Mutations in a minibinder against an MPN domain-containing protein

The target was an MPN domain-containing protein from Chlorobiaceae.

Target sequence: MVTIPQYGIRLVRESEFRYANKKITGAEAVCDLLQTIGLHEKATEEFYSIYLSTKNDVLGVEMISRGTLTASLVHPREVFKGALLANAYALILAHNHPSGNVEPSNADKQVTAILTKAGNILDVKILDHVIIGSKEGYYSFRDHSLI

Starting binder sequence: SKDALAAEHLDRIAELLDAAAELVFRAGPEAARRWADSRETFLGKAWPVVRAEVAADLGGLSPEIERKLERIKSRIEEYIREARS

All structures and binding effects described here were predicted by computation, and none was measured.

1. For the binder carrying valine in place of His9 and methionine in place of Arg39, predicted association was strongly disfavored relative to the starting sequence, which remained the parent. His9 had rested against target Ile114, while Arg39 had formed a salt bridge with target Asp123 and hydrogen bonds to the target backbone at Asn120 and Ile121. The variant could not be placed reliably on the target. Methionine cannot reproduce those polar interactions, although either mutation may have contributed.

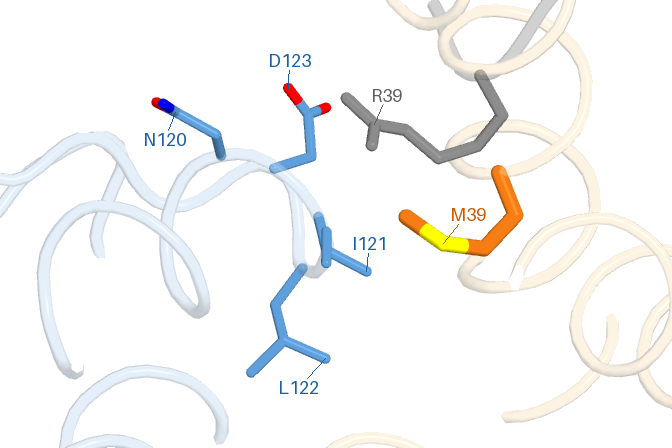
Methionine (orange) in place of binder Arg39 (gray), with target Asn120, Ile121, Leu122 and Asp123 in blue. These views use one predicted model apiece and draw its polar contacts as dashes; the description keeps to bonds found in a majority of the models.

2. In the variant with proline in place of Ser38, the modelled interaction was greatly weakened, and the parent sequence was kept. The serine had hydrogen-bonded to target Asp123, and the variant yielded no dependable complex. Proline lacks both a hydroxyl and a backbone amide hydrogen, so it may have distorted the binder's second helix right beside Arg39.

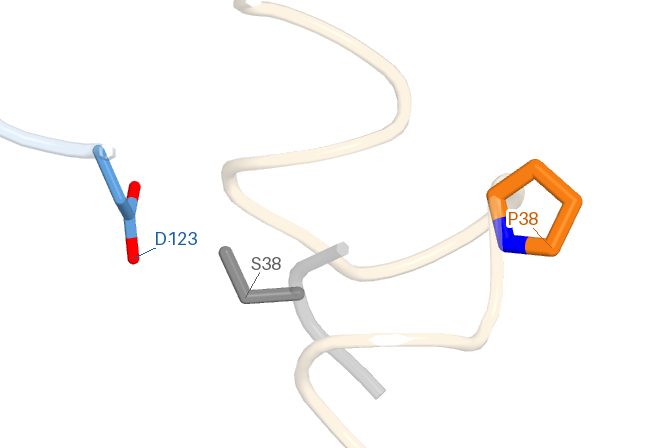
Proline in place of binder Ser38, overlaid on the parent pose near target Asp123.

3. Leucine in place of Trp35, with methionine in place of Arg39, was a large predicted regression from the parent sequence and was discarded. Trp35 had only grazed target Asp123, whereas Arg39 had paired with its charge and bonded to the nearby backbone. No binding mode was well defined. The mutation shared with the first trial cast suspicion on methionine without isolating its effect.

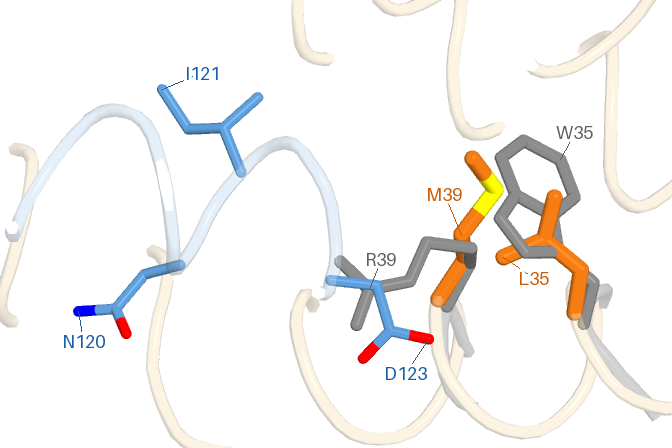
Leucine and methionine in place of binder Trp35 and Arg39, overlaid on the parent pose near target Asn120, Ile121 and Asp123.

4. Tryptophan in place of Ile13 and tyrosine in place of Ala20 left a much weaker predicted binder, and neither was retained. Both positions lay on the first helix, where Ile13 had fitted against target Ala118 and Ile121, and Ala20 against target Leu84. The large rings may have crowded this hydrophobic surface, but there was no trustworthy complex in which to check.

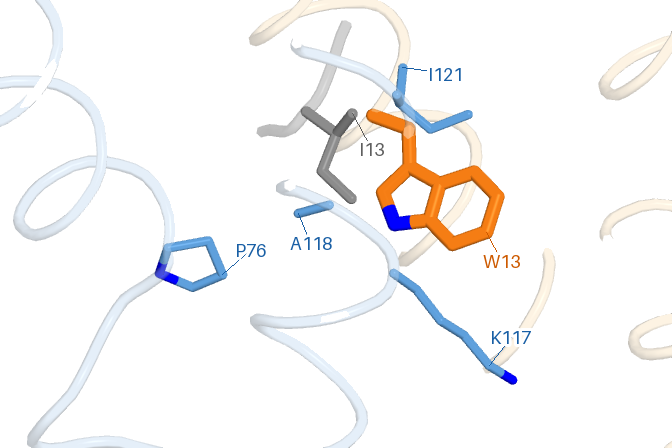
Tryptophan in place of binder Ile13, with target Pro76, Lys117, Ala118 and Ile121.

5. When glutamate was introduced in place of Arg39, the prediction was far looser binding, and the parent sequence stood. The variant had no convincing orientation on the target, and this single mutation showed that the position mattered in itself. Glutamate cannot donate hydrogen bonds to the backbone of target Asn120 and Ile121, and it presumably repelled target Asp123, which arginine had attracted.

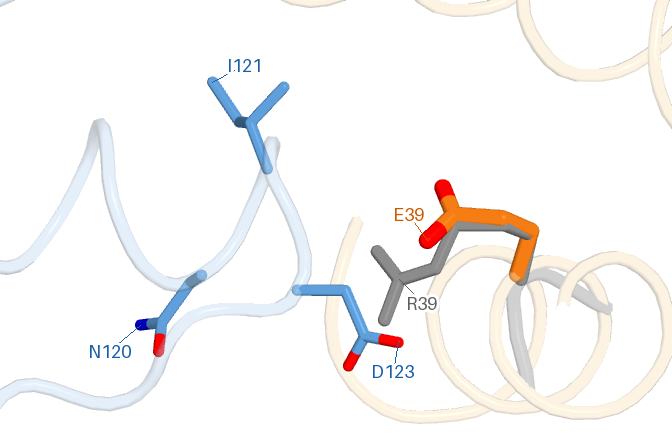
Glutamate in place of binder Arg39, overlaid on the parent pose near target Asn120, Ile121 and Asp123.

6. For the binder carrying arginine in place of Leu23, computed association was strongly favored, and this variant became the parent sequence. Leucine had touched only target Leu84, whereas arginine kept that contact and reached target Asn87. Its long aliphatic stem and polar tip probably suited a site where hydrophobic helix gives way to polar loop. Elsewhere, binder His9 and Arg12 both met target His75, and Arg12 also met target Arg77, while binder Ser38 lost its hydrogen bond to target Asp123. That bond therefore seemed dispensable, pointing to helix distortion as the likelier cost of proline in trial 2.

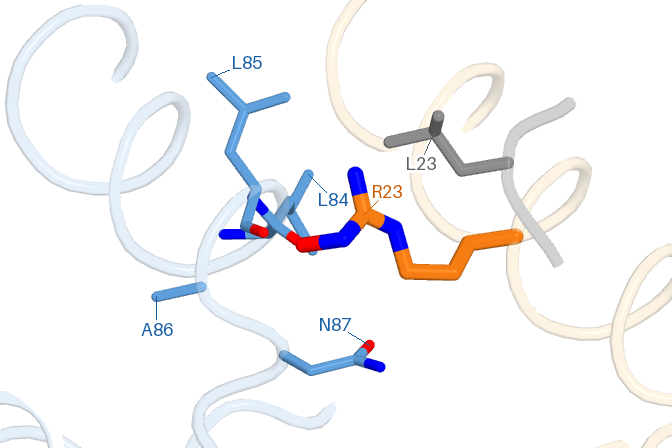
Arginine in place of binder Leu23, with target Leu84, Leu85, Ala86 and Asn87.

7. In the variant with lysine in place of Ala20 and leucine in place of Val50, the predicted interaction was strengthened, and both mutations were carried forward. Lys20 preserved the contact with target Leu84 and added hydrogen bonds to the target backbone at Leu122 and Asp123. Val50 had scarcely reached target Ile121, but the longer leucine lay against both it and target Lys117. Binder Arg23 and Trp35 also gained hydrogen bonds, to target Asn87 and Asp123 respectively. Extra reach plausibly helped at either site, though the contributions could not be separated.

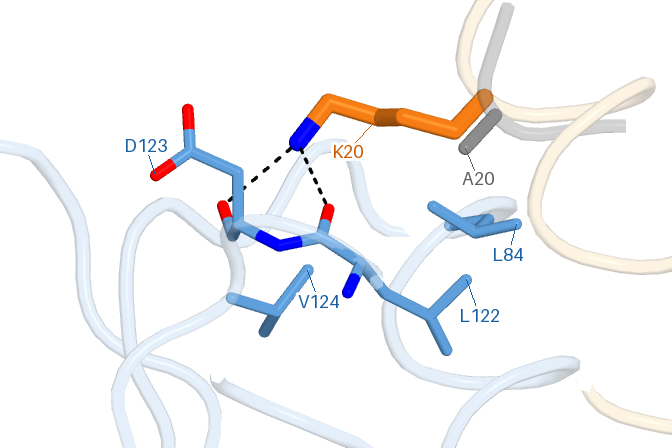
Lysine in place of binder Ala20, with target Leu84, Leu122, Asp123 and Val124.

8. Serine in place of Phe42, with phenylalanine in place of Ile76, was a severe computed regression from the parent sequence and was dropped. Phe42 had covered target Asn120 and Ile121, while Ile76, on the binder's third helix, had made only marginal contact with Ile121. No reliable complex emerged. Serine may have stripped away hydrophobic packing, or the new ring may have disturbed the binder's own fold.

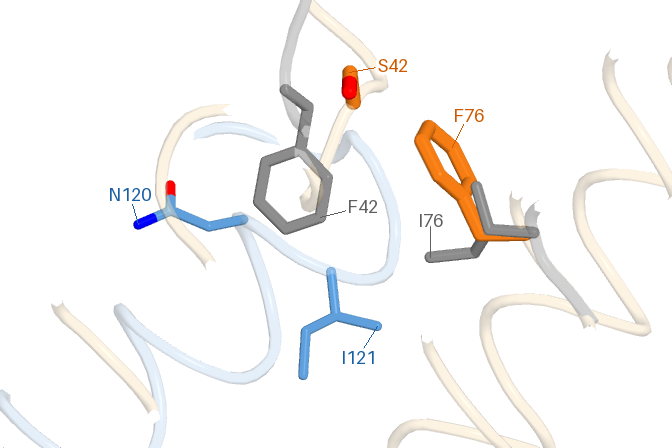
Serine and phenylalanine in place of binder Phe42 and Ile76, overlaid on the parent pose near target Asn120 and Ile121.

9. Phenylalanine in place of Leu16 and aspartate in place of Glu53 left a weaker predicted binder than the parent sequence, which was kept. Leu16 had nestled among target Phe80, Leu84 and Leu122, and phenylalanine retained these while adding target Arg77 and Lys81. Asp53 leaned on target Lys117, which glutamate had merely brushed. These added contacts did not explain the decline.

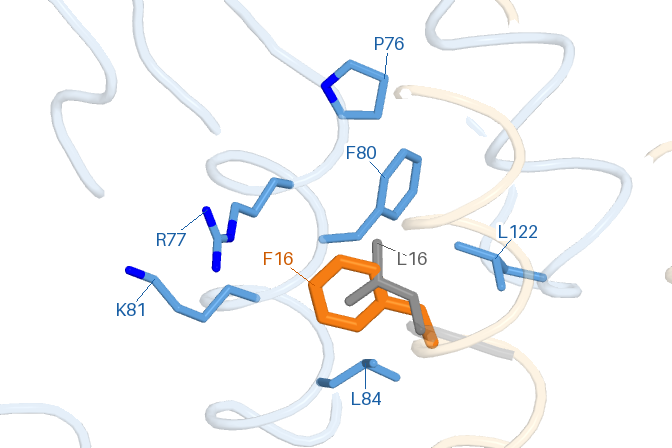
Phenylalanine in place of binder Leu16, with target Pro76, Arg77, Phe80, Lys81, Leu84 and Leu122.

10. With glutamine in place of Ile13 and tryptophan in place of Lys20, much looser binding was expected, and the parent sequence was unchanged. The variant's position on the target was uncertain. Glutamine would bring a polar amide against the nonpolar target residues Ala118 and Ile121, and tryptophan would remove the amine that had bonded to the backbone of target Leu122 and Asp123. Either could have caused the loss.

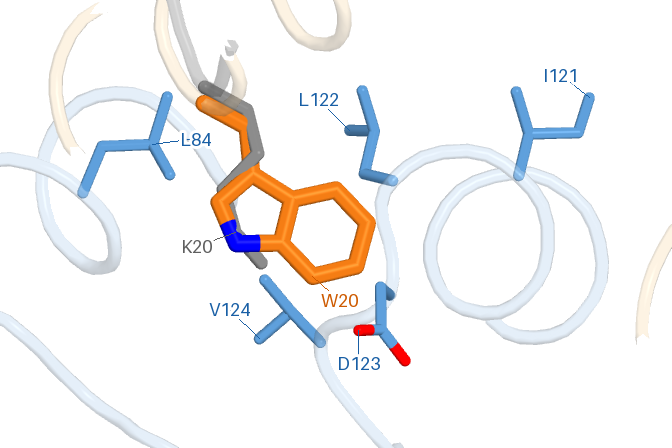
Tryptophan in place of binder Lys20, overlaid on the parent pose near target Leu84 and Ile121 to Val124.

11. For the binder carrying phenylalanine in place of Leu5 and glycine in place of Arg39, modelled association was heavily disfavored relative to the parent sequence, and the pair was set aside. Leu5 had contacted target Ala71, but without a credible complex the ring's fit could not be judged. Glycine removed the side chain that had engaged target Asn120, Ile121 and Asp123, and may also have loosened the second helix.

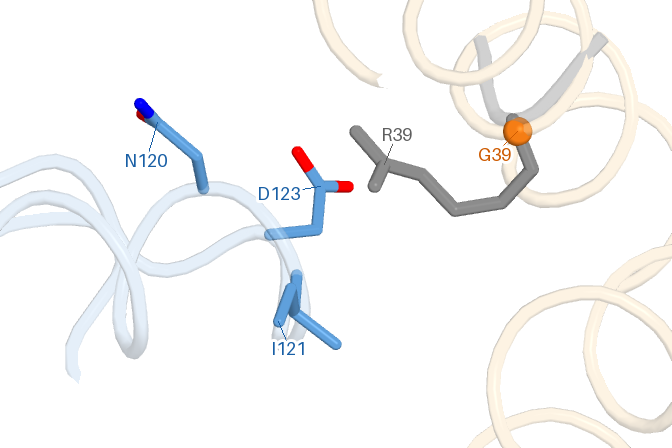
Glycine in place of binder Arg39, overlaid on the parent pose near target Asn120, Ile121 and Asp123.

12. In the variant with tyrosine in place of His9, the predicted interaction was essentially preserved, and the parent sequence kept its histidine. Tyrosine maintained the packing against target Pro76 and Ile114 but gave up target His75. The site appeared to accept either ring.

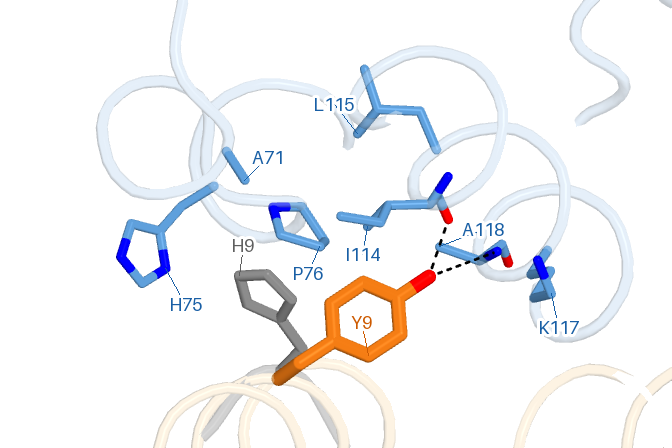
Tyrosine in place of binder His9, with target residues including His75, Pro76 and Ile114.

13. Glutamate in place of Arg12, with phenylalanine in place of Trp35, was a predicted improvement and became the new parent sequence. Arg12 had lain against target His75 and Arg77, bringing two positive charges together. Glu12 kept both contacts, formed a salt bridge with Arg77, and hydrogen-bonded to His75 and the Arg77 backbone. Phe35 lost tryptophan's hydrogen bond to target Asp123 and hardly touched it. Along the binder's first helix, Leu5 gained target Ser72, Ile13 gained target Pro76, and His9 bonded to the backbone of target Val74, while Glu8 and His9 parted from target His75. The charge reversal was the more plausible cause, but it was not tested alone.

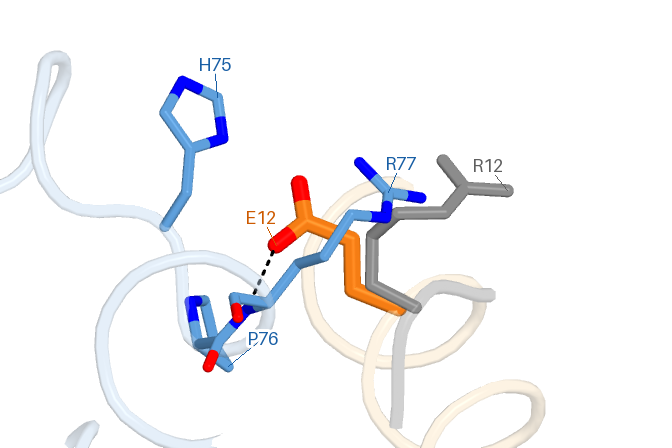
Glutamate in place of binder Arg12, with target His75, Pro76 and Arg77.

14. Glutamine in place of Glu15 left a binder predicted to be about as good as the parent sequence, and was not adopted. Glu15 had formed a salt bridge with target Arg77, whereas glutamine made no persistent contact with the target. That bridge may have been redundant because binder Glu12 already paired with the same arginine.

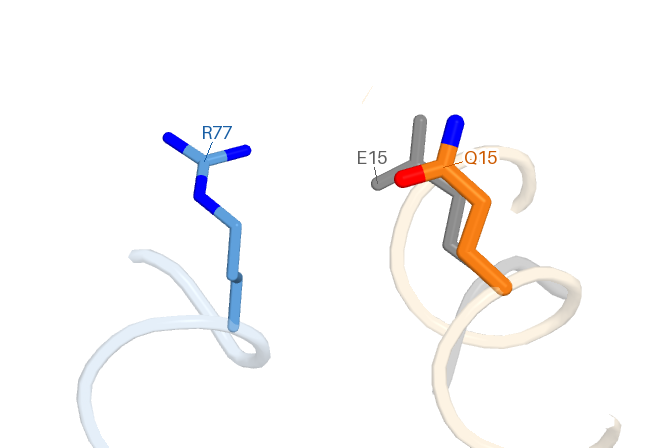
Glutamine in place of binder Glu15, with target Arg77.

15. When aspartate was introduced in place of Glu53, computed binding held roughly steady, and the parent sequence was retained. Both acids only skimmed target Lys117. This suggested that phenylalanine at binder position 16 had caused the decline in trial 9, although the parent sequence had changed since then.

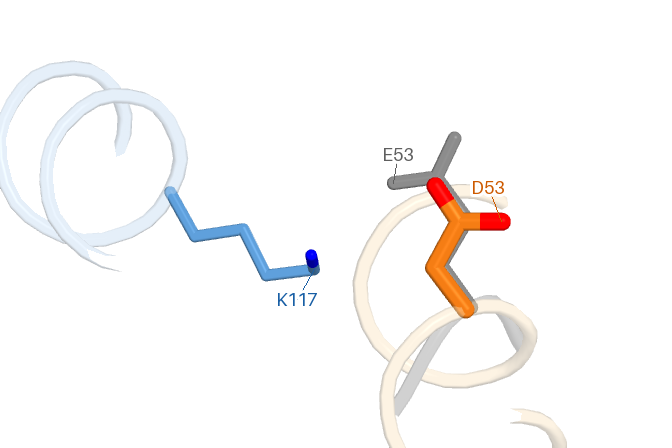
Aspartate in place of binder Glu53, with target Lys117.

16. For the binder carrying valine in place of His9 and methionine in place of Arg39, predicted association was disfavored relative to the parent sequence, and neither mutation was kept. Val9 still touched target Pro76 and Ile114 but lost the hydrogen bond to the backbone of target Val74. Met39 lay against target Asp123 without the salt bridge or the backbone bonds, and binder Leu5 lost target Ser72. The same pair had cost more in trial 1, perhaps because the interactions gained since then helped hold the binder in position.

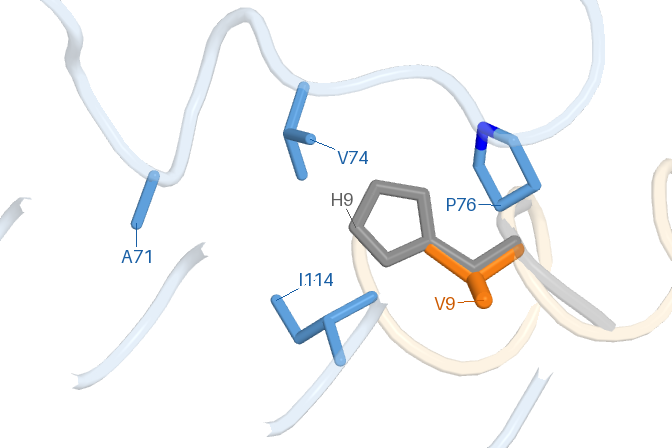
Valine in place of binder His9, with target Ala71, Val74, Pro76 and Ile114.

The best design overall was that of trial 13, which was predicted to bind far better than the start and had a confidently modelled interface. It differed from the starting sequence in carrying Glu12, Lys20, Arg23, Phe35 and Leu50.

Final binder sequence: SKDALAAEHLDEIAELLDAKAERVFRAGPEAARRFADSRETFLGKAWPVLRAEVAADLGGLSPEIERKLERIKSRIEEYIREARS

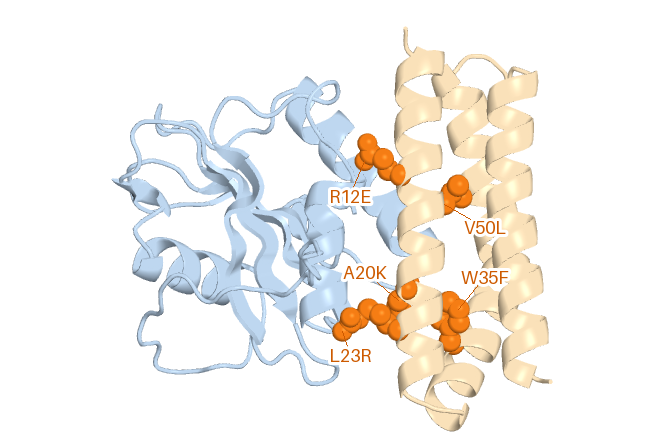
The final complex, with the target in pale blue, the binder in pale orange and the side chains that differ from the start as orange spheres.

The predictions favored a binder whose first two helices presented a hydrophobic center with polar groups around it. Binder Ile13 and Leu16 supplied medium-sized aliphatic side chains to the surface formed by target Pro76, Phe80, Ala118, Ile121 and Leu122, while binder Phe42, Trp47 and Leu50 surrounded target Ile121. At the margins, the clearest preferences were for arginine at binder position 39, facing target Asp123 and the adjacent backbone, and arginine at position 23, spanning target Leu84 and Asn87. An acid at position 12 opposite target Arg77, lysine at 20 within reach of the target backbone, and leucine at 50 were also favored, though only in paired mutations. Binder position 9 accepted histidine or tyrosine, and positions 15 and 53 tolerated conservative changes. The predictions disfavored proline at position 38 and every variant lacking Arg39. Paired mutations also argued, less firmly, against large rings at positions 13, 16, 20 and 76, and against polar side chains at 13 and 42.